# Stepwise mutation of a minibinder against a DUF3768 protein

The target was a DUF3768 domain-containing protein from Flavobacteriaceae.

Target sequence: MNYNTKLLAEQNDMFRKHIGMLEADTIEVKGKYCMTQGVANLTNFQKLDTLIKLWEYNDFSVEEDVYNEHSFGRITLDENKQDILWKIDYFDTNYEYGSEDPSNLNITRRVLTVMLPSEY

Starting binder sequence: GLSKEDFDEMVGRYDLDLTDEDFEEAARKFEEFYKAYENWTTKEKKLMIRKLYEELKKAPKEEKADILLKMFALNEMWWEEVFGN

All structures and binding changes described here were computed predictions, not laboratory measurements.

## Step 1: R13N+N75F

With R13N+N75F, recognition of the target was predicted to deteriorate, so the starting design remained the baseline. On binder helix 1, R13 had formed salt bridges with target D49 and E79, whereas asparagine kept only the contact with target F45. On helix 4, N75 had hydrogen-bonded to target N44. Phenylalanine, whose side chain cannot make those bonds, lay against target K47, L48 and L51. Either loss of polar contacts could have contributed.

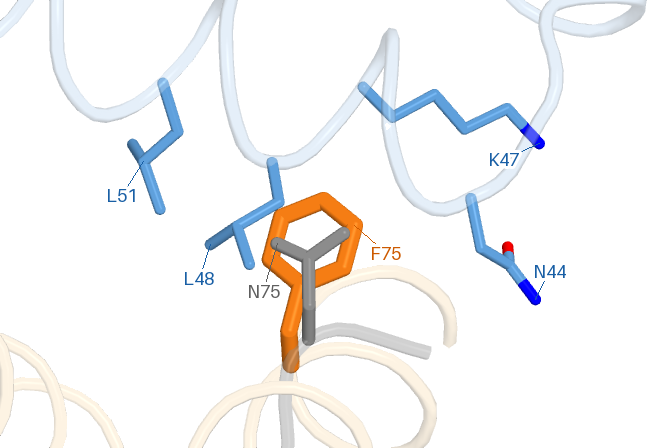
N75F beside target N44, K47, L48 and L51, with the old side chain in gray, the new one in orange and target residues in blue. Here and below, any dashes link polar atoms that lie close in one sampled model; only those that persist from model to model count as bonds in the text.

## Step 2: R50K+N75S

In predicted binding, the R50K+N75S variant was essentially unchanged, and it was not adopted. On binder helix 3, K50 rested on target W55 as arginine had. S75 gave up the hydrogen bonds to target N44 and only grazed target K47, L48 and L51. Those bonds therefore seemed dispensable, at least with a small replacement.

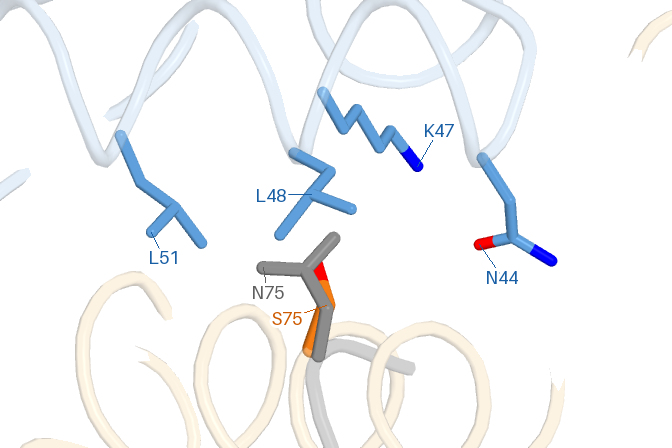
N75S with target N44, K47, L48 and L51.

## Step 3: E9T+Y53Q+F83Y

With E9T+Y53Q+F83Y in place, the binder was predicted to underperform the baseline, which was retained. Binder F83 had nestled among target Y33, C34, M35 and V114, but tyrosine reached only M35, perhaps because its hydroxyl suited this largely nonpolar patch poorly. T9 still met target F45 and added target E79, while Q53 stayed on target I52. Binder R13 also lost its salt bridge to target D49, so the changes extended beyond position 83.

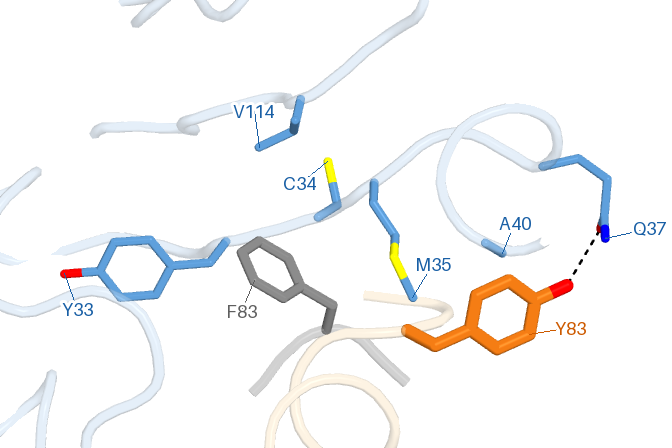
F83Y with target Y33, C34, M35 and V114 among the surrounding residues.

## Step 4: D6K+R13L+F83I

Modelling suggested that D6K+R13L+F83I left affinity far lower than before, and the set was dropped. In the baseline, binder D6 hydrogen-bonded to the backbone of target F45, R13 paired with target D49 and E79, and F83 covered the patch around target M35. The variant could not be placed reliably on the target, so no new contacts were available to explain the result.

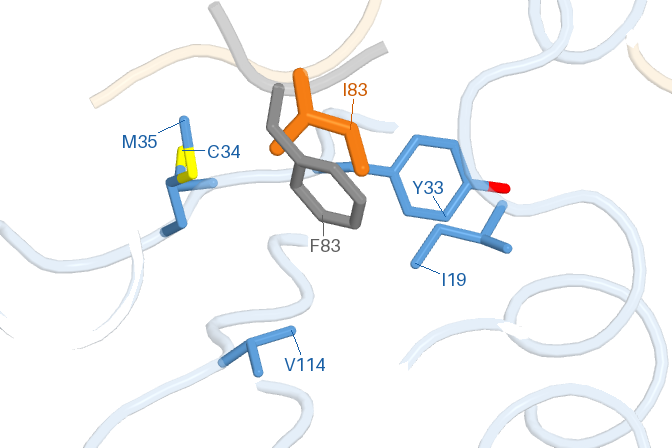
F83I with target I19, Y33, C34, M35 and V114.

## Step 5: N75E+W79V

Recognition was predicted to deteriorate sharply with N75E+W79V, and the baseline stood. Binder W79 had spanned target M35, K47 and T50, while the much smaller valine touched only M35. E75 sat against target N44 and L48 without the former hydrogen bonds. Since step 2 had tolerated losing those bonds, the missing tryptophan surface or the new negative charge seemed the likelier cause.

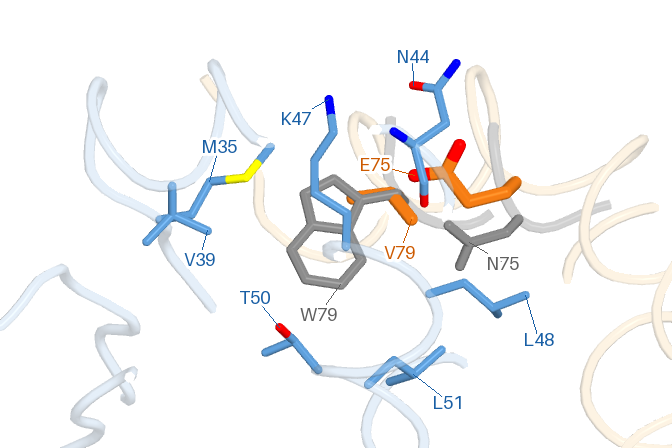
W79V and N75E with target M35, N44, K47, L48 and T50 and their neighbours.

## Step 6: D6Y+M10G+K46R

Binding-wise, the D6Y+M10G+K46R variant was computed to be severely impaired, and it was discarded. R46 preserved the lysine's hydrogen bonds to the backbone of target K17 and I19, along with its packing against target M21 and W55. Helix 1 changed more: Y6 bonded to the backbone of target N44 instead of F45, and G10 lost the methionine's contact with target F45. Glycine also tends to destabilize helices, which may have added to the cost.

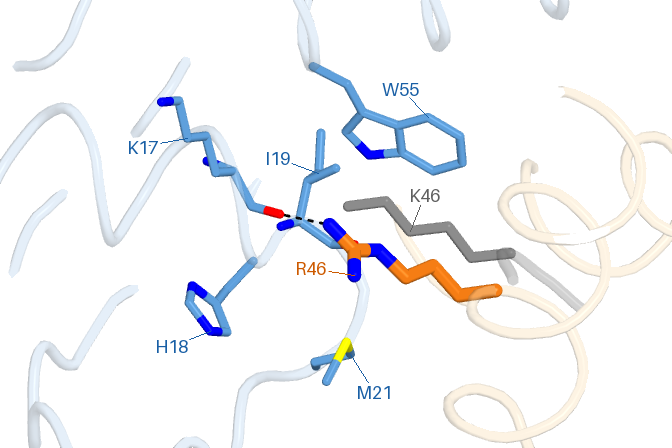
K46R with target K17, H18, I19, M21 and W55.

## Step 7: D6W+K43Y+N75W

Carrying D6W+K43Y+N75W, the binder was predicted to fall far short of the baseline, so none of these mutations was kept. Y43 touched target M21 as lysine had. W6 lay against target N44 and F45, and W75 against target N44, K47, L48 and L51, but neither retained its predecessor's hydrogen bonding. Binder W79 also lost target T50, and F83 lost target V114, suggesting that the added bulk disturbed the seating of helix 4.

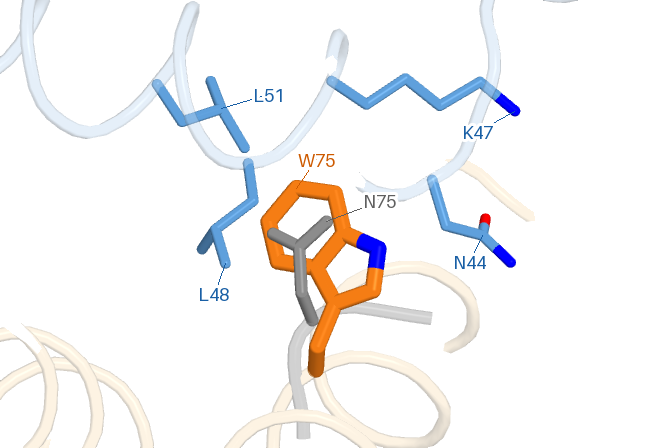
N75W with target N44, K47, L48 and L51.

## Step 8: D6Y+N75Q+F83H

The predicted affinity of D6Y+N75Q+F83H was far lower than before, leaving the baseline in place. These mutations altered the binder's hydrogen-bonding partners for target N44 and F45, and put a more polar ring where F83 had met target Y33, C34, M35 and V114. No dependable bound arrangement emerged, so the loss could not be traced to particular contacts.

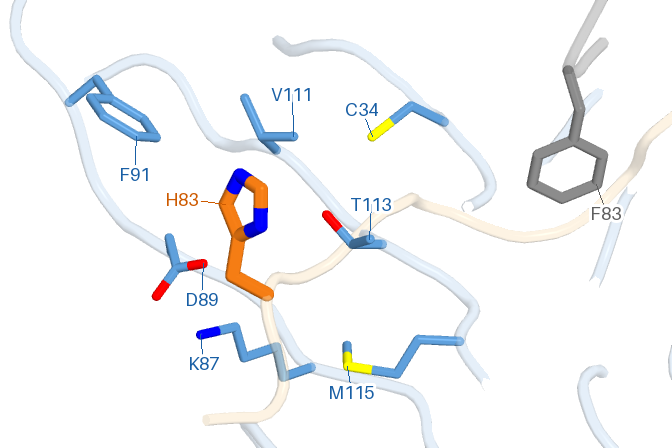
F83H, with the variant laid onto the baseline's pose, near target C34, K87, D89, F91, V111, T113 and M115.

## Step 9: K46A+R50Q

With K46A+R50Q, recognition was predicted to improve, and this variant became the baseline. A46 gave up the hydrogen bonds to the backbone of target K17 and I19 but still contacted target M21 and W55. Q50 kept target W55 and added M21. This nonpolar surface may have preferred shorter, uncharged neighbours, since drawing a charge out of water is costly. Neither mutation was tested alone, so the credit belonged to the pair.

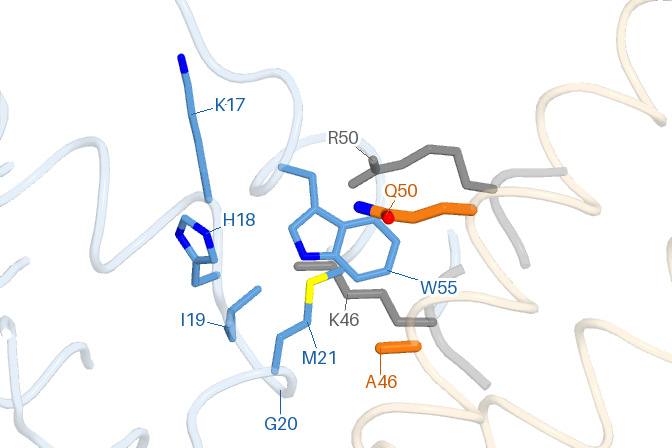
K46A and R50Q with target K17, H18, I19, G20, M21 and W55.

## Step 10: D6W+V82Q

Modelled binding of D6W+V82Q was badly impaired relative to the new baseline, and the pair was rejected. Binder D6 had hydrogen-bonded to the backbone of target N44 and F45, at the start of a helix, where exposed amide groups typically welcome aspartate. Tryptophan merely brushed both residues. Q82 likewise made only glancing contact with target G20 and Y33, against which valine had packed, so either site could have mattered.

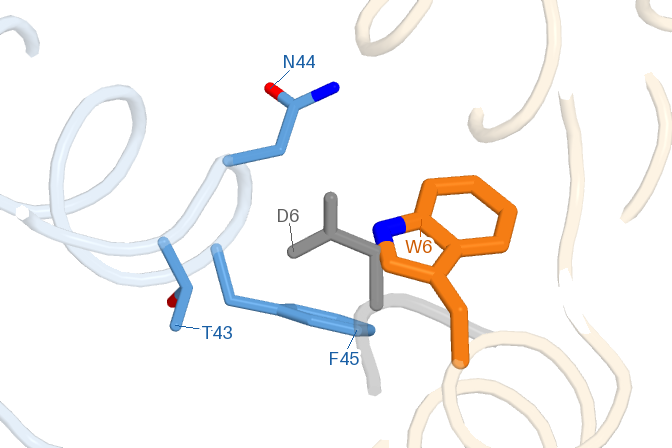
D6W with target T43, N44 and F45.

## Step 11: K43A+M71F+E76M

With K43A+M71F+E76M in place, the binder was expected to bind far more weakly than the baseline, which stayed. A43 touched target L22 instead of M21, and binder L47 also lost target M21. F71 remained on target L48, while M76, like the glutamate before it, hardly reached target N44. Binder D6 traded its bond to the backbone of target F45 for one to N44. These modest shifts did not clearly explain so large a decline.

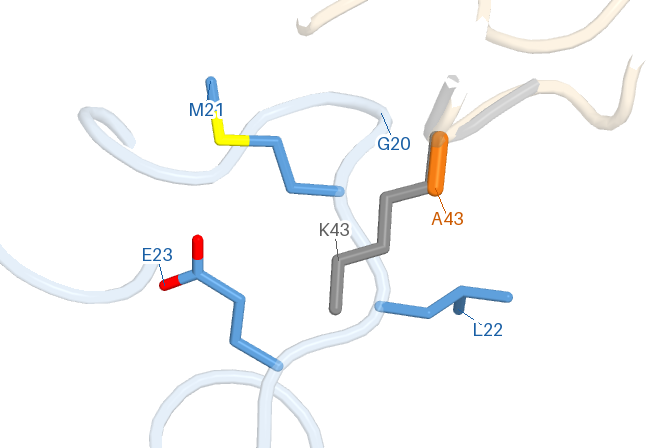
K43A with target G20, M21, L22 and E23.

## Step 12: W79I+F83M

The model suggested that W79I+F83M lowered affinity, and neither mutation was carried forward. I79 retained target M35 and K47 but lost T50 and L51, both of which tryptophan reached in this baseline. M83 kept most of the phenylalanine's partners and gained a backbone hydrogen bond with target M35, though it lost target I19. The new bond apparently could not make up for removing two broad aromatic side chains.

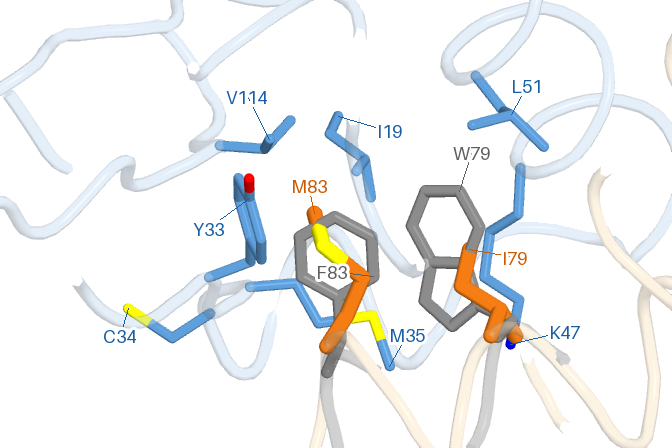
F83M and W79I with target I19, Y33, C34, M35, K47, L51 and V114.

## Step 13: I49W+W79Y

Recognition was expected to deteriorate greatly with I49W+W79Y, so the baseline was kept. Y79 held target M35 and K47 but lost T50 and L51, hinting that a smaller aromatic ring could not stand in for tryptophan. Binder position 49 moved from target L51 and W55 to L48, L51 and I52. Nearby, binder T42, K43 and A46 lost contacts with target G20 or M21, as though the bulkier W49 had displaced helix 3.

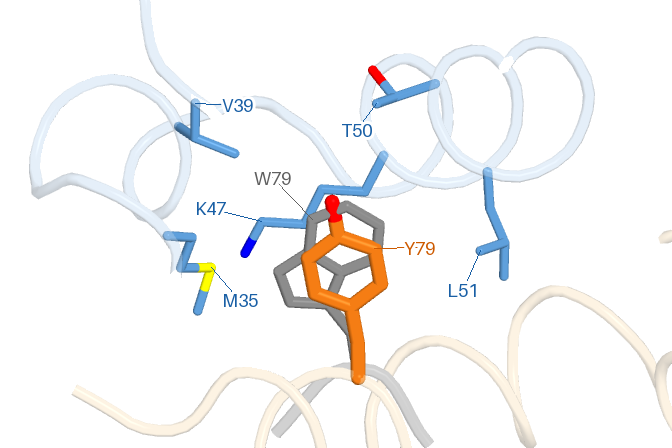
W79Y with target M35, V39, K47, T50 and L51.

## Step 14: K43M+Y53F

Binding-wise, K43M+Y53F was predicted to be about unchanged, and it did not replace the baseline. F53 rested on target I52 just as tyrosine had, suggesting that the hydroxyl added little. M43 left target M21 and only skimmed target G20 and E23, while binder L47 and Q50 also lost M21. Some packing at this target loop thus seemed expendable.

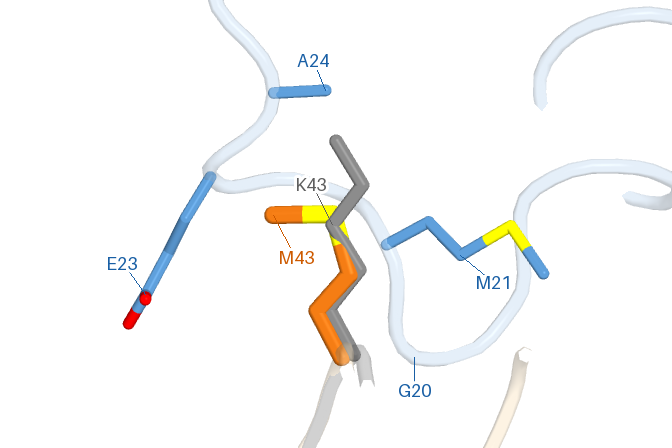
K43M with target G20, M21, E23 and A24.

## Step 15: L47I+W79K

With L47I+W79K, the binder was predicted to underperform the baseline by a wide margin, and the pair was dropped. K79 exchanged the tryptophan's broad packing for contact with target K47 alone, bringing two positive charges together. I47 had no steady partner where leucine had met target M21, and binder F72 and N75 lost hydrogen bonds to target N44. Lost packing, compounded by repulsion, was a plausible explanation.

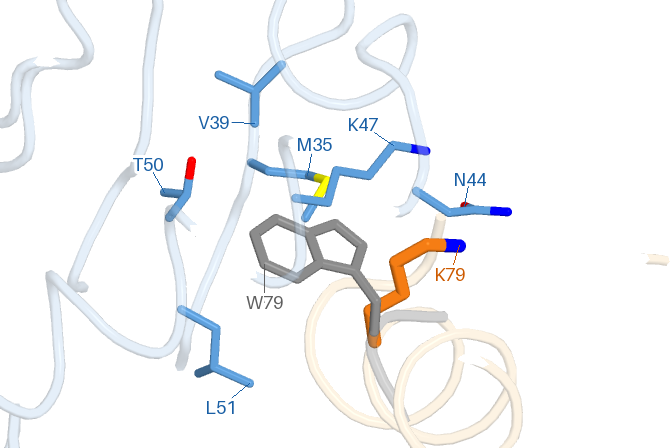
W79K with target M35, V39, N44, K47, T50 and L51.

## Step 16: R13V+F72L+W78V

Modelling suggested that R13V+F72L+W78V left affinity higher than before, and the variant became the baseline. V13 gave up the salt bridge to target D49 but packed against target F45, D78 and E79. L72 kept the backbone hydrogen bond to target N44 and the contacts with F45 and L48, adding packing against N44. V78 lost target I19 and G20 and scarcely reached L51. The added packing may have outweighed these losses, but the individual effects were not separated.

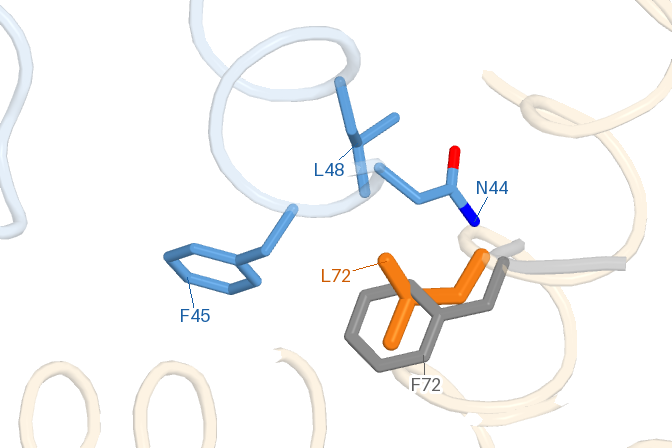
F72L with target N44, F45 and L48.

## What the predictions favored

The best design carried R13V+K46A+R50Q+F72L+W78V and was predicted to bind far better than the start, in a confidently modelled complex.

Final binder sequence: GLSKEDFDEMVGVYDLDLTDEDFEEAARKFEEFYKAYENWTTKEKALMIQKLYEELKKAPKEEKADILLKMLALNEMVWEEVFGN

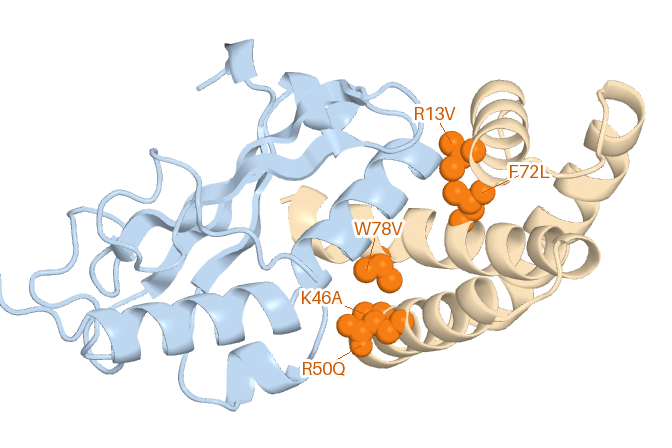
The final complex, with the target in pale blue, the binder in pale orange and the side chains that differ from the start as orange spheres.

Because mutations always came in groups, the preferences at each position were inferences. The predictions consistently favored large aromatics near the end of binder helix 4: W79 across target M35, V39, K47, T50 and L51, and F83 against target I19, Y33, C34, M35 and V114. Every variant that replaced either fared worse.

Around target N44, F45 and L48, they favored aspartate at binder position 6 for backbone hydrogen bonds, supported by packing from binder M10, Y14, M71 and L72. Binder position 75 suited a small polar residue, asparagine or serine. Facing target M21 and W55, the uncharged binder pair A46 and Q50 was preferred, with I49 also on W55 and an aromatic at position 53 on target I52. Neither the salt bridges of binder R13 nor the large ring of W78 appeared necessary.

For this target, the predictions argued against bulky residues at binder positions 6, 49 and 75, glycine at 10, more polar or nonaromatic side chains at 83, and anything smaller than tryptophan at 79, including a positive charge beside target K47.